# Mutating a nanobody against a Txe/YoeB toxin

The target is a bacterial Txe/YoeB family addiction module toxin.

Target sequence: MEVAFTDDAKVDLNYWKDHNNPKIKERISQLILSIRQHPFKGIGKPEPLKHNLSGMWSRRIDSGNRLVYEVSKERITIHGLRGHYKKR

Starting nanobody, numbered sequentially along the chain: QVQLVESGGGLVQAGGSLRLSCAASGRTSSIDAIGWFRQAPGKEREFVAAIEWDGGSTYYADSVKGRFTISRDNAKNTVYLQMNSLKPEDTAVYYCAASALLSGYYSPPALYAYWGQGTQVTVSS

Predicted structure:
């Protein structure tokens, strides 16, 4: 199963690099690998999102930050890596 | 945003050599590492080698150790893959990729956010 990043997710990656936060970057890496292995179970309290984000899922990075992703048959798409979620 | 462009692919006889290039442009401050991956027809994309953007530490898949060398030209934002002693099983499309996440995880393609278009390497017997 392939993993892809939206432009918004890439902006969030740049944020974490710019703020030199190796613990957050390692947590994000672990979450992505967990999602690829088991998209709906695992670390970070996987949770389906509702309302305007129906069809997406989240994992907890820390108290203030979530990883938001979408699962399709052949692909996992990472939509956001900072805050609760972000619109474009 | 980071753009990556591969070059240097081609047809070569077994035992021969090729040098692939990966030119990075755009927001290169986003790069923690550059990796090379390859994909043969009907197979999954496989890790070949990686180099840390700063510090220059290198990592290799077992199948290429001793034959391939990854390096970076600090002045040009270009990463090279020197491929020696090529074998028919090295035939694949070779991709360079960039990661902004790496801390000890160099081989999973899932952690690379930026990808080049690929360059074909064909090794004839």
């Amino acid at each position: 199963m392939e993993v892809a990043f939206t432009d918004d997710a890439k902006v969030d990656l740049n944020y974490w690099k710019d703020h030199n936060n190796p613990k957050i970057k390692e947590r994000i890496s672990q979450l992505i690998l967990s999602i690829r292995q088991h998209p709906f179970k695992g670390i970070g309290k996987p949770e389906p999102l509702k309302h305007n984000l129906s069809g997406m899922w989240s994992r907890r990075i820390d108290s203030g930050n979530r990883l938001v992703y979408e699962v399709s048959k052949e692909r996992i798409t990472i939509h956001g890596l900072r805050g609760h979620y972000k619109k474009r | 945003q980071v753009q990556l462009v591969e070059s240097g692919g081609g047809l070569v006889q077994a035992g021969g050599s090729l040098r692939l290039s990966c030119a990075a442009s755009g927001r290169t401050s986003s790069i923690d590492a550059i990796g090379w991956f390859r994909q043969a027809p009907g197979k999954e994309r496989e890790f070949v080698a990686a180099i840390e953007w700063d510090g220059g530490s290198t990592y290799y898949a077992d199948s290429v150790k001793g034959r391939f060398t990854i390096s970076r030209d600090n002045a040009k934002n270009t990463v090279y893959l020197q491929m020696n002693s090529l074998k028919p099983e090295d035939t694949a499309v070779y991709y360079c990729a960039a990661s902004a996440l790496l801390s000890g995880y160099y081989s999973p393609p899932a952690l690379y956010a930026y990808w080049g278009q690929g360059t074909q390497v064909t090794v004839s017997s």

All structures and effects on binding here come from a model's predictions, with nothing measured.

## Round 1

Q: In the nanobody's CDR3, L111 rests against target S29, I32 and L33, and A113 against target F5. What does L111S+A113I do?

A: It is predicted to weaken binding greatly, so the starting design remains the baseline. The model cannot place the variant reliably. Serine probably covers the hydrophobic patch poorly, though isoleucine may also crowd F5.

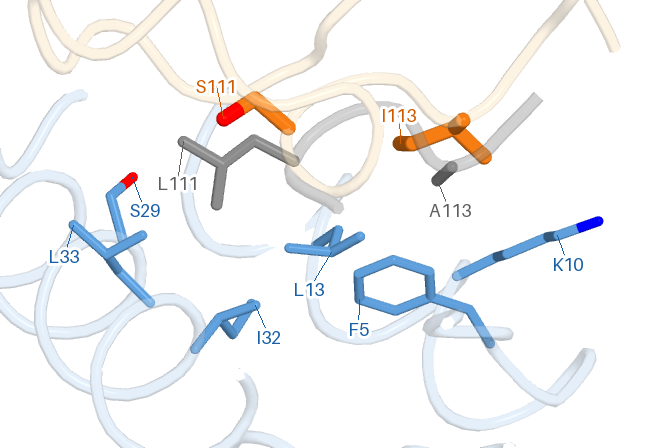
L111S+A113I near target F5, I32 and L33, with old side chains gray, new ones orange and target residues blue. The close-ups each come from a single predicted structure, whose polar contacts are dashed; a bond that most other predictions lack is treated as absent in the text.

## Round 2

Q: The nanobody's S29, in CDR1, grazes target K17, while L101 in CDR3 lies against target L13, K25 and I28. How does S29E+L101S fare?

A: The predicted effect is strongly negative, and the baseline stays. No dependable binding mode emerges. Losing leucine's nonpolar bulk may outweigh any attraction between glutamate and K17.

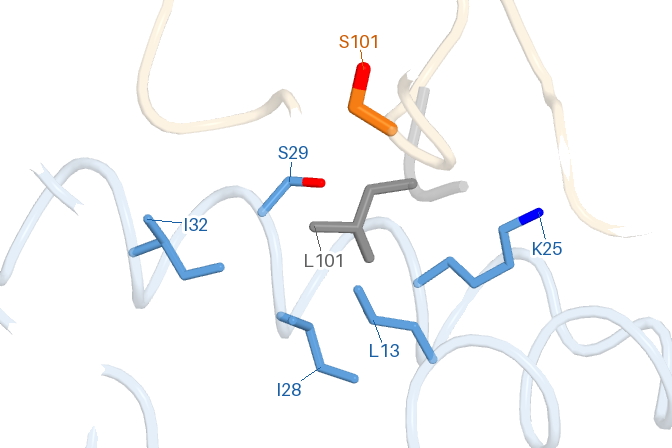
L101S, overlaid on the baseline pose, near target L13, K25 and I28.

## Round 3

Q: In CDR1, S30 hydrogen-bonds to target N14, and D32 forms salt bridges with target K17 and K25. What comes of S30Q+D32E?

A: The variant is far less likely to bind, by the model, and is dropped. Its position on the toxin is uncertain. Both mutations preserve polarity but add length, which may misalign the bonding groups.

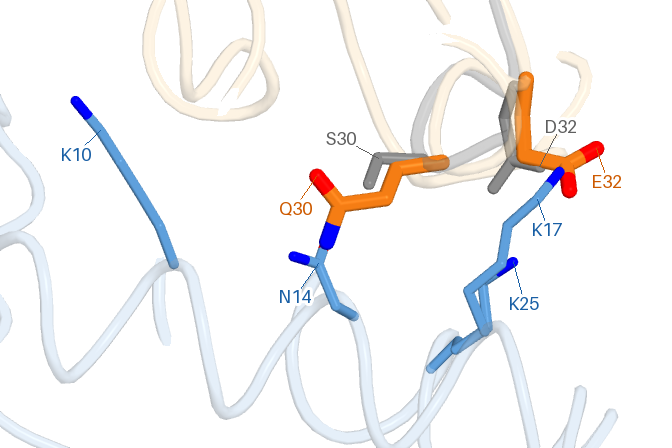
S30Q+D32E, overlaid on the baseline pose, near target N14, K17 and K25.

## Round 4

Q: The CDR3 tyrosines Y105 and Y114 lean on target L33 and K10, respectively. What happens with Y105N+Y114L?

A: The pair is computed to be highly unfavorable and is set aside. N105 makes no lasting contact, and L114 only brushes K10. The broad rings probably supply packing that these smaller side chains cannot.

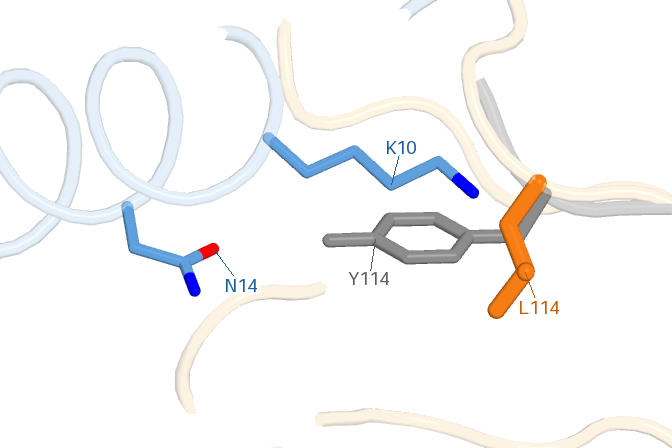
Y114L beside target K10 and N14.

## Round 5

Q: The nanobody's D32 pairs with target K17 and K25, and Y114 lies against target K10. What is the effect of D32Y+Y114R?

A: Binding is predicted to weaken sharply, leaving the baseline unchanged. The model finds no convincing arrangement. Removing an acid and adding a base likely suits this lysine-rich surface poorly.

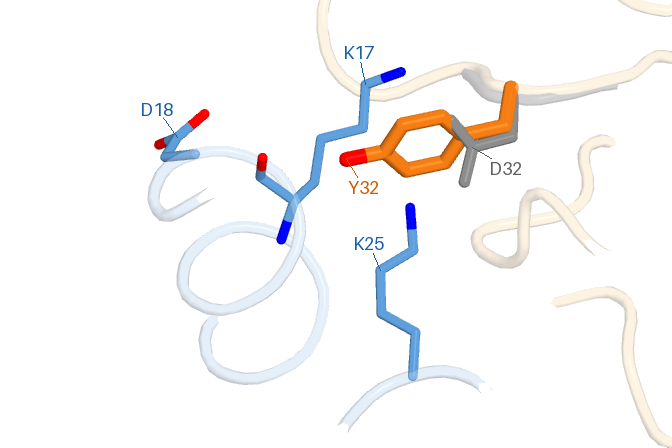
D32Y, overlaid on the baseline pose, near target K17, D18 and K25.

## Round 6

Q: S30 hydrogen-bonds to target N14, whereas Y112 in CDR3 hardly reaches target F5. How does S30L+Y112I compare?

A: It is predicted to be severely deleterious and is discarded. The complex is poorly defined. Leucine lacks serine's hydrogen-bonding hydroxyl, although Y112 might also help shape its loop.

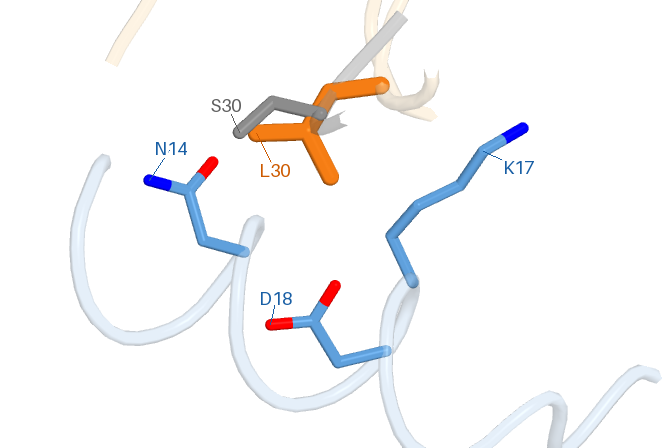
S30L near target N14, K17 and D18.

## Round 7

Q: S30L+D32A changes the CDR1 partners of target N14, K17 and K25. What does the model make of it?

A: The predicted effect is very negative, so the baseline holds. The variant has no reliable placement, plausibly because two nonpolar side chains can replace neither the hydrogen bond nor the salt bridges.

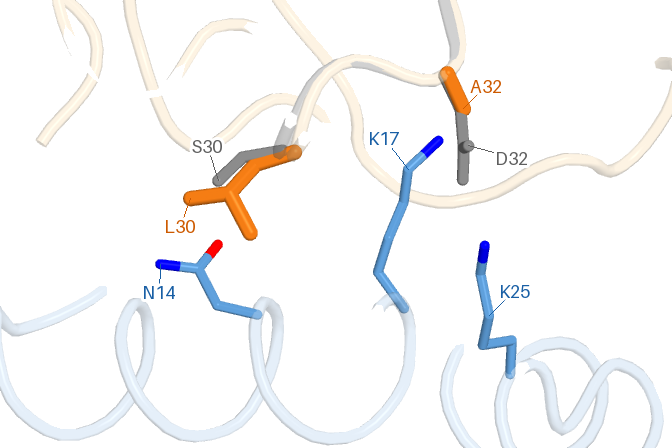
S30L+D32A, overlaid on the baseline pose, near target N14, K17 and K25.

## Round 8

Q: In CDR3, A100 makes a backbone hydrogen bond with target K25, and P108 sits against target L33. What follows from A100G+P108Q?

A: The pair is predicted to strengthen binding and becomes the baseline. G100 only skims K25, but Q108 keeps the L33 contact and hydrogen-bonds to target R36. The nanobody's Q1 now meets target K10, and Y105 hydrogen-bonds to target E26. Glutamine's amide and a more flexible loop could both contribute.

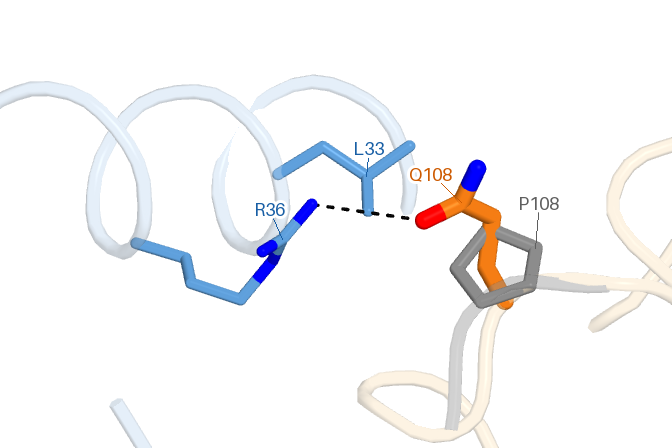
P108Q beside target L33 and R36.

## Round 9

Q: A33 in CDR1 has no persistent target contact, while Y105 bonds to target E26 and rests on target S29 and L33. What does A33L+Y105F bring?

A: This variant is much less likely to bind, by the model, and is not kept. Its docking is unresolved. Phenylalanine lacks the hydroxyl that presumably reaches E26, but L33 in the nanobody could also disturb the loops.

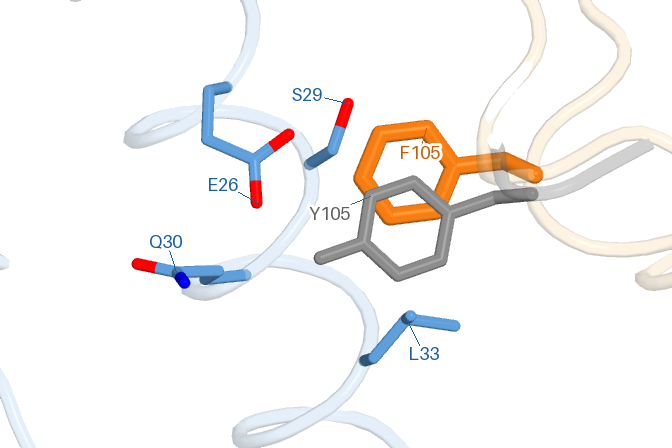
Y105F, overlaid on the baseline pose, near target E26, S29 and L33.

## Round 10

Q: In CDR3, G104 makes no consistent contact with the toxin, and A113 touches target F5. How does G104A+A113P turn out?

A: It is computed to be favorable and is carried forward. A104 stays off the target, while P113 packs against target F5, K10 and L13. The nanobody's S103 also gains a hydrogen bond to target E26. Proline's compact ring may fill the site, and either mutation could stiffen the loop.

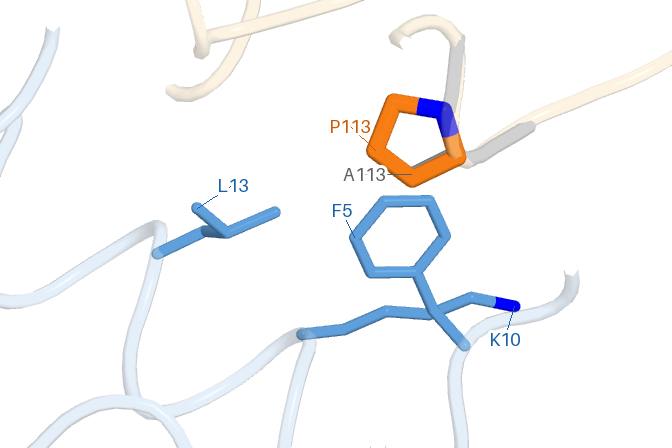
A113P against target F5, K10 and L13.

## Round 11

Q: I31 in CDR1 now only brushes target K17, and Y105 contacts target E26, S29 and L33, hydrogen-bonding to E26. What about I31V+Y105W?

A: The predicted effect is negative, and the round 10 baseline stands. V31 remains marginal. W105 keeps the packing and adds target Q30, but loses the hydrogen bond, which the extra surface apparently does not repay.

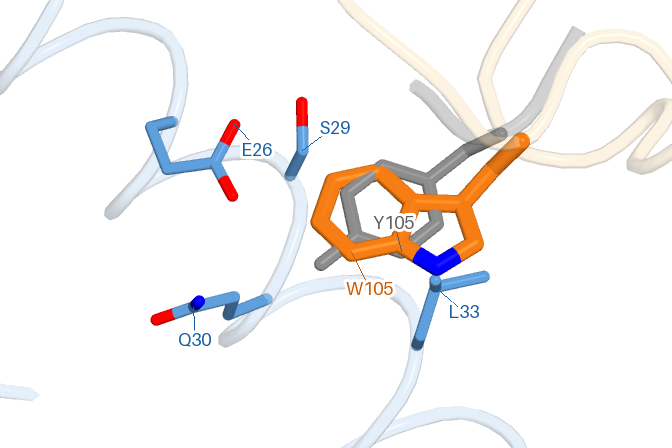
Y105W among target E26, S29, Q30 and L33.

## Round 12

Q: In this baseline, G100 has a backbone hydrogen bond to target K25, and Y114 rests on target K10. Where does G100D+Y114N lead?

A: The pair is predicted to be deleterious and is left behind. D100 keeps the backbone bond and touches target L13, N114 hydrogen-bonds to K10, and Y105 stops packing against target E26. A charge beside leucine may be costly, as may losing the ring at 114.

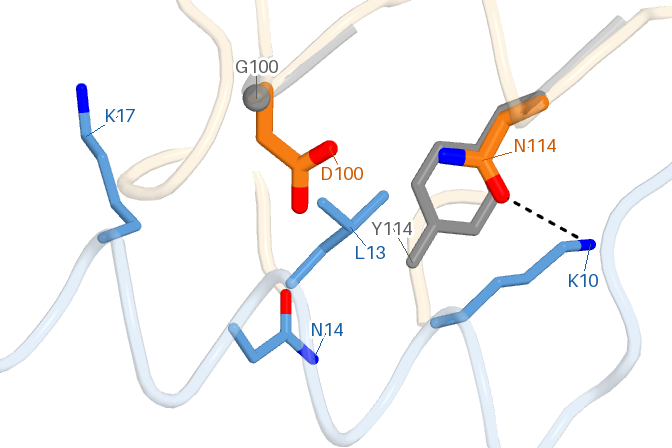
G100D+Y114N near target K10, L13, N14 and K17.

## Round 13

Q: The nanobody's S29 lightly contacts target K17, and S30 bonds to target N14. What does S29T+S30G change?

A: It is predicted to weaken binding, so the baseline is retained. T29 still just grazes K17, and G30 only skims N14 and K17. The missing hydrogen bond is the likeliest cause.

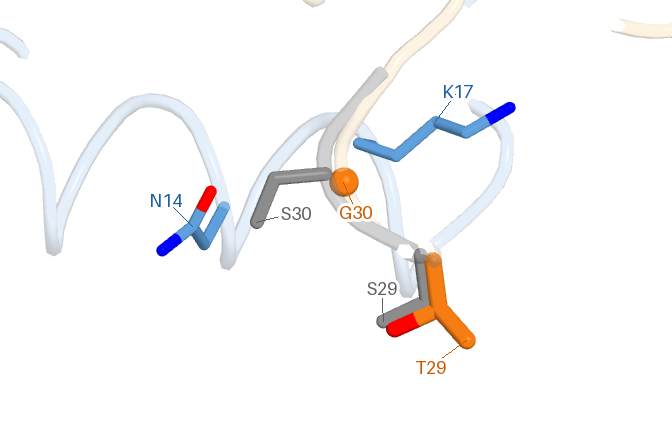
S29T+S30G beside target N14 and K17.

## Round 14

Q: The nanobody's R27, in CDR1, touches target N14 and forms a salt bridge with target D18, while L101 meets target L13, K25 and I28. How does R27Y+L101K do?

A: It is computed to be very unfavorable and is not adopted. The model settles on no clear complex. Tyrosine cannot form the salt bridge, and lysine would bring positive charge to a largely nonpolar site beside K25.

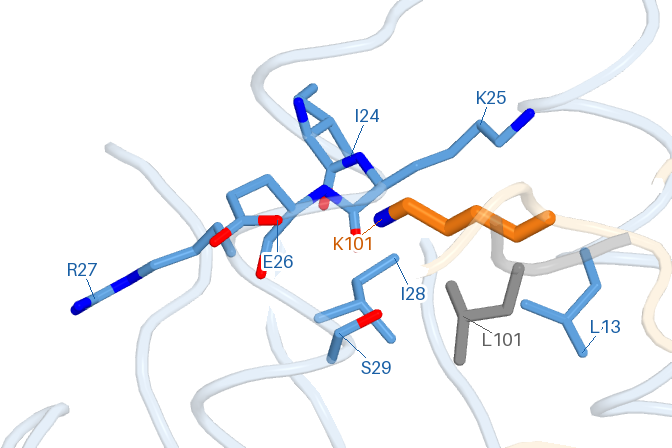
L101K, overlaid on the baseline pose, near target L13, K25 and I28.

## Round 15

Q: D32 pairs with target K17 and K25, and the backbone of G100 also bonds to K25. What results from D32L+G100Q?

A: The predicted effect is heavily negative, and the baseline is unchanged. No trustworthy placement appears. Leucine gives the lysines no counter-charge, and glutamine may crowd position 100.

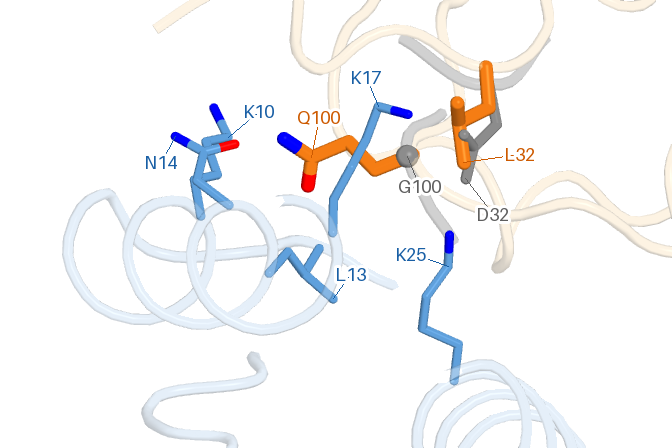
D32L+G100Q, overlaid on the baseline pose, near target L13, K17 and K25.

## Round 16

Q: Neither A33 in CDR1 nor L102 in CDR3 holds a regular contact with the toxin. What is the result of A33I+L102G?

A: The pair is predicted to be beneficial and forms the new baseline. I33 stays off the target, G102 just reaches target K25, and S103 loses its hydrogen bond to target E26. These contacts do not explain the gain, which may come from loop shape.

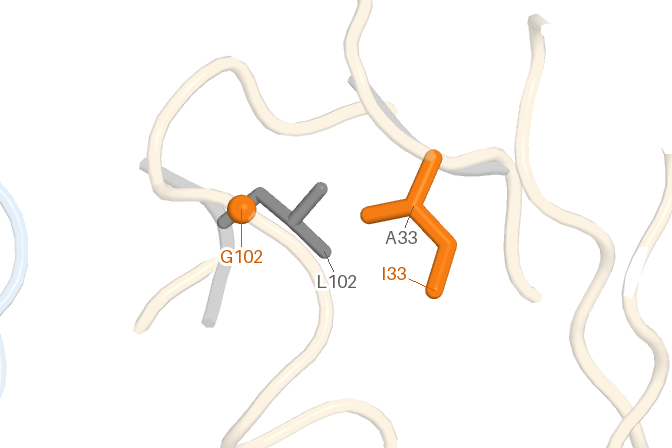
A33I+L102G, with no target residue close enough to draw.

## Round 17

Q: The nanobody's S29 sits at the fringe of target K17, and L101 packs against target L13, K25 and I28. What does S29P+L101K do?

A: The variant is far less likely to bind, by the model, and the baseline stays. Its pose is uncertain. L101K has now fared badly with two different partners, suggesting that lysine suits this site poorly, though proline could also distort CDR1.

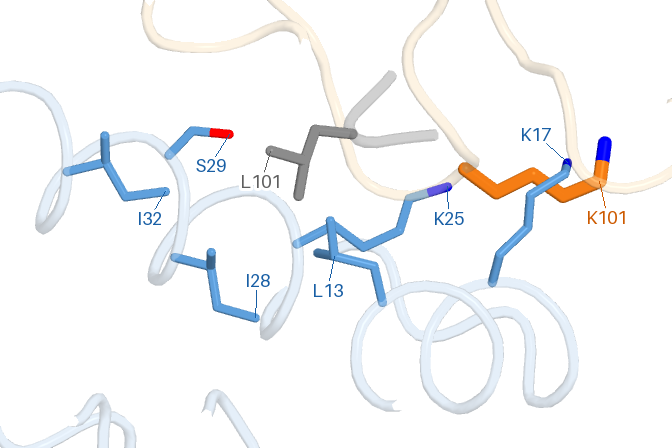
L101K, overlaid on the baseline pose, near target L13, K25, I28 and I32.

## What the target wants

The best design is the round 16 baseline, carrying A33I+A100G+L102G+G104A+P108Q+A113P. It is predicted to bind far better than the starting nanobody, with a confidently modelled interface.

Final sequence: QVQLVESGGGLVQAGGSLRLSCAASGRTSSIDIIGWFRQAPGKEREFVAAIEWDGGSTYYADSVKGRFTISRDNAKNTVYLQMNSLKPEDTAVYYCAASGLGSAYYSQPALYPYWGQGTQVTVSS

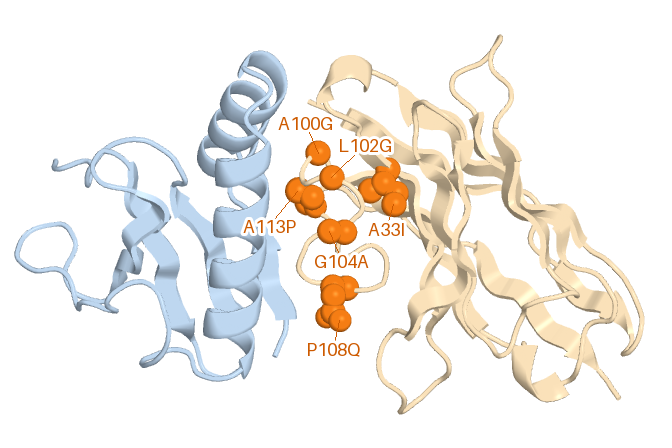
The final complex, with the target pale blue, the nanobody pale orange and the mutated side chains as orange spheres.

Because mutations came in pairs, each position's preference is an inference. In CDR1, the predictions favor polar partners matched in charge and length: R27 for target D18, S30 for target N14, and D32 for target K17 and K25.

In CDR3, they favor nonpolar packing: L101 on target L13 and I28, L111 on target I32 and L33, A110 on target V3, and P113 on target F5, K10 and L13. Y105 and Q108 combine packing on target L33 with hydrogen bonds to target E26 and R36, respectively. Y114 covers target K10, and a small residue at 100 suits the backbone bond to target K25.

The predictions disfavor serine or lysine in place of the packing leucines, larger side chains at 100, and every replacement tried for S30, D32, Y105 or Y114, even conservative ones.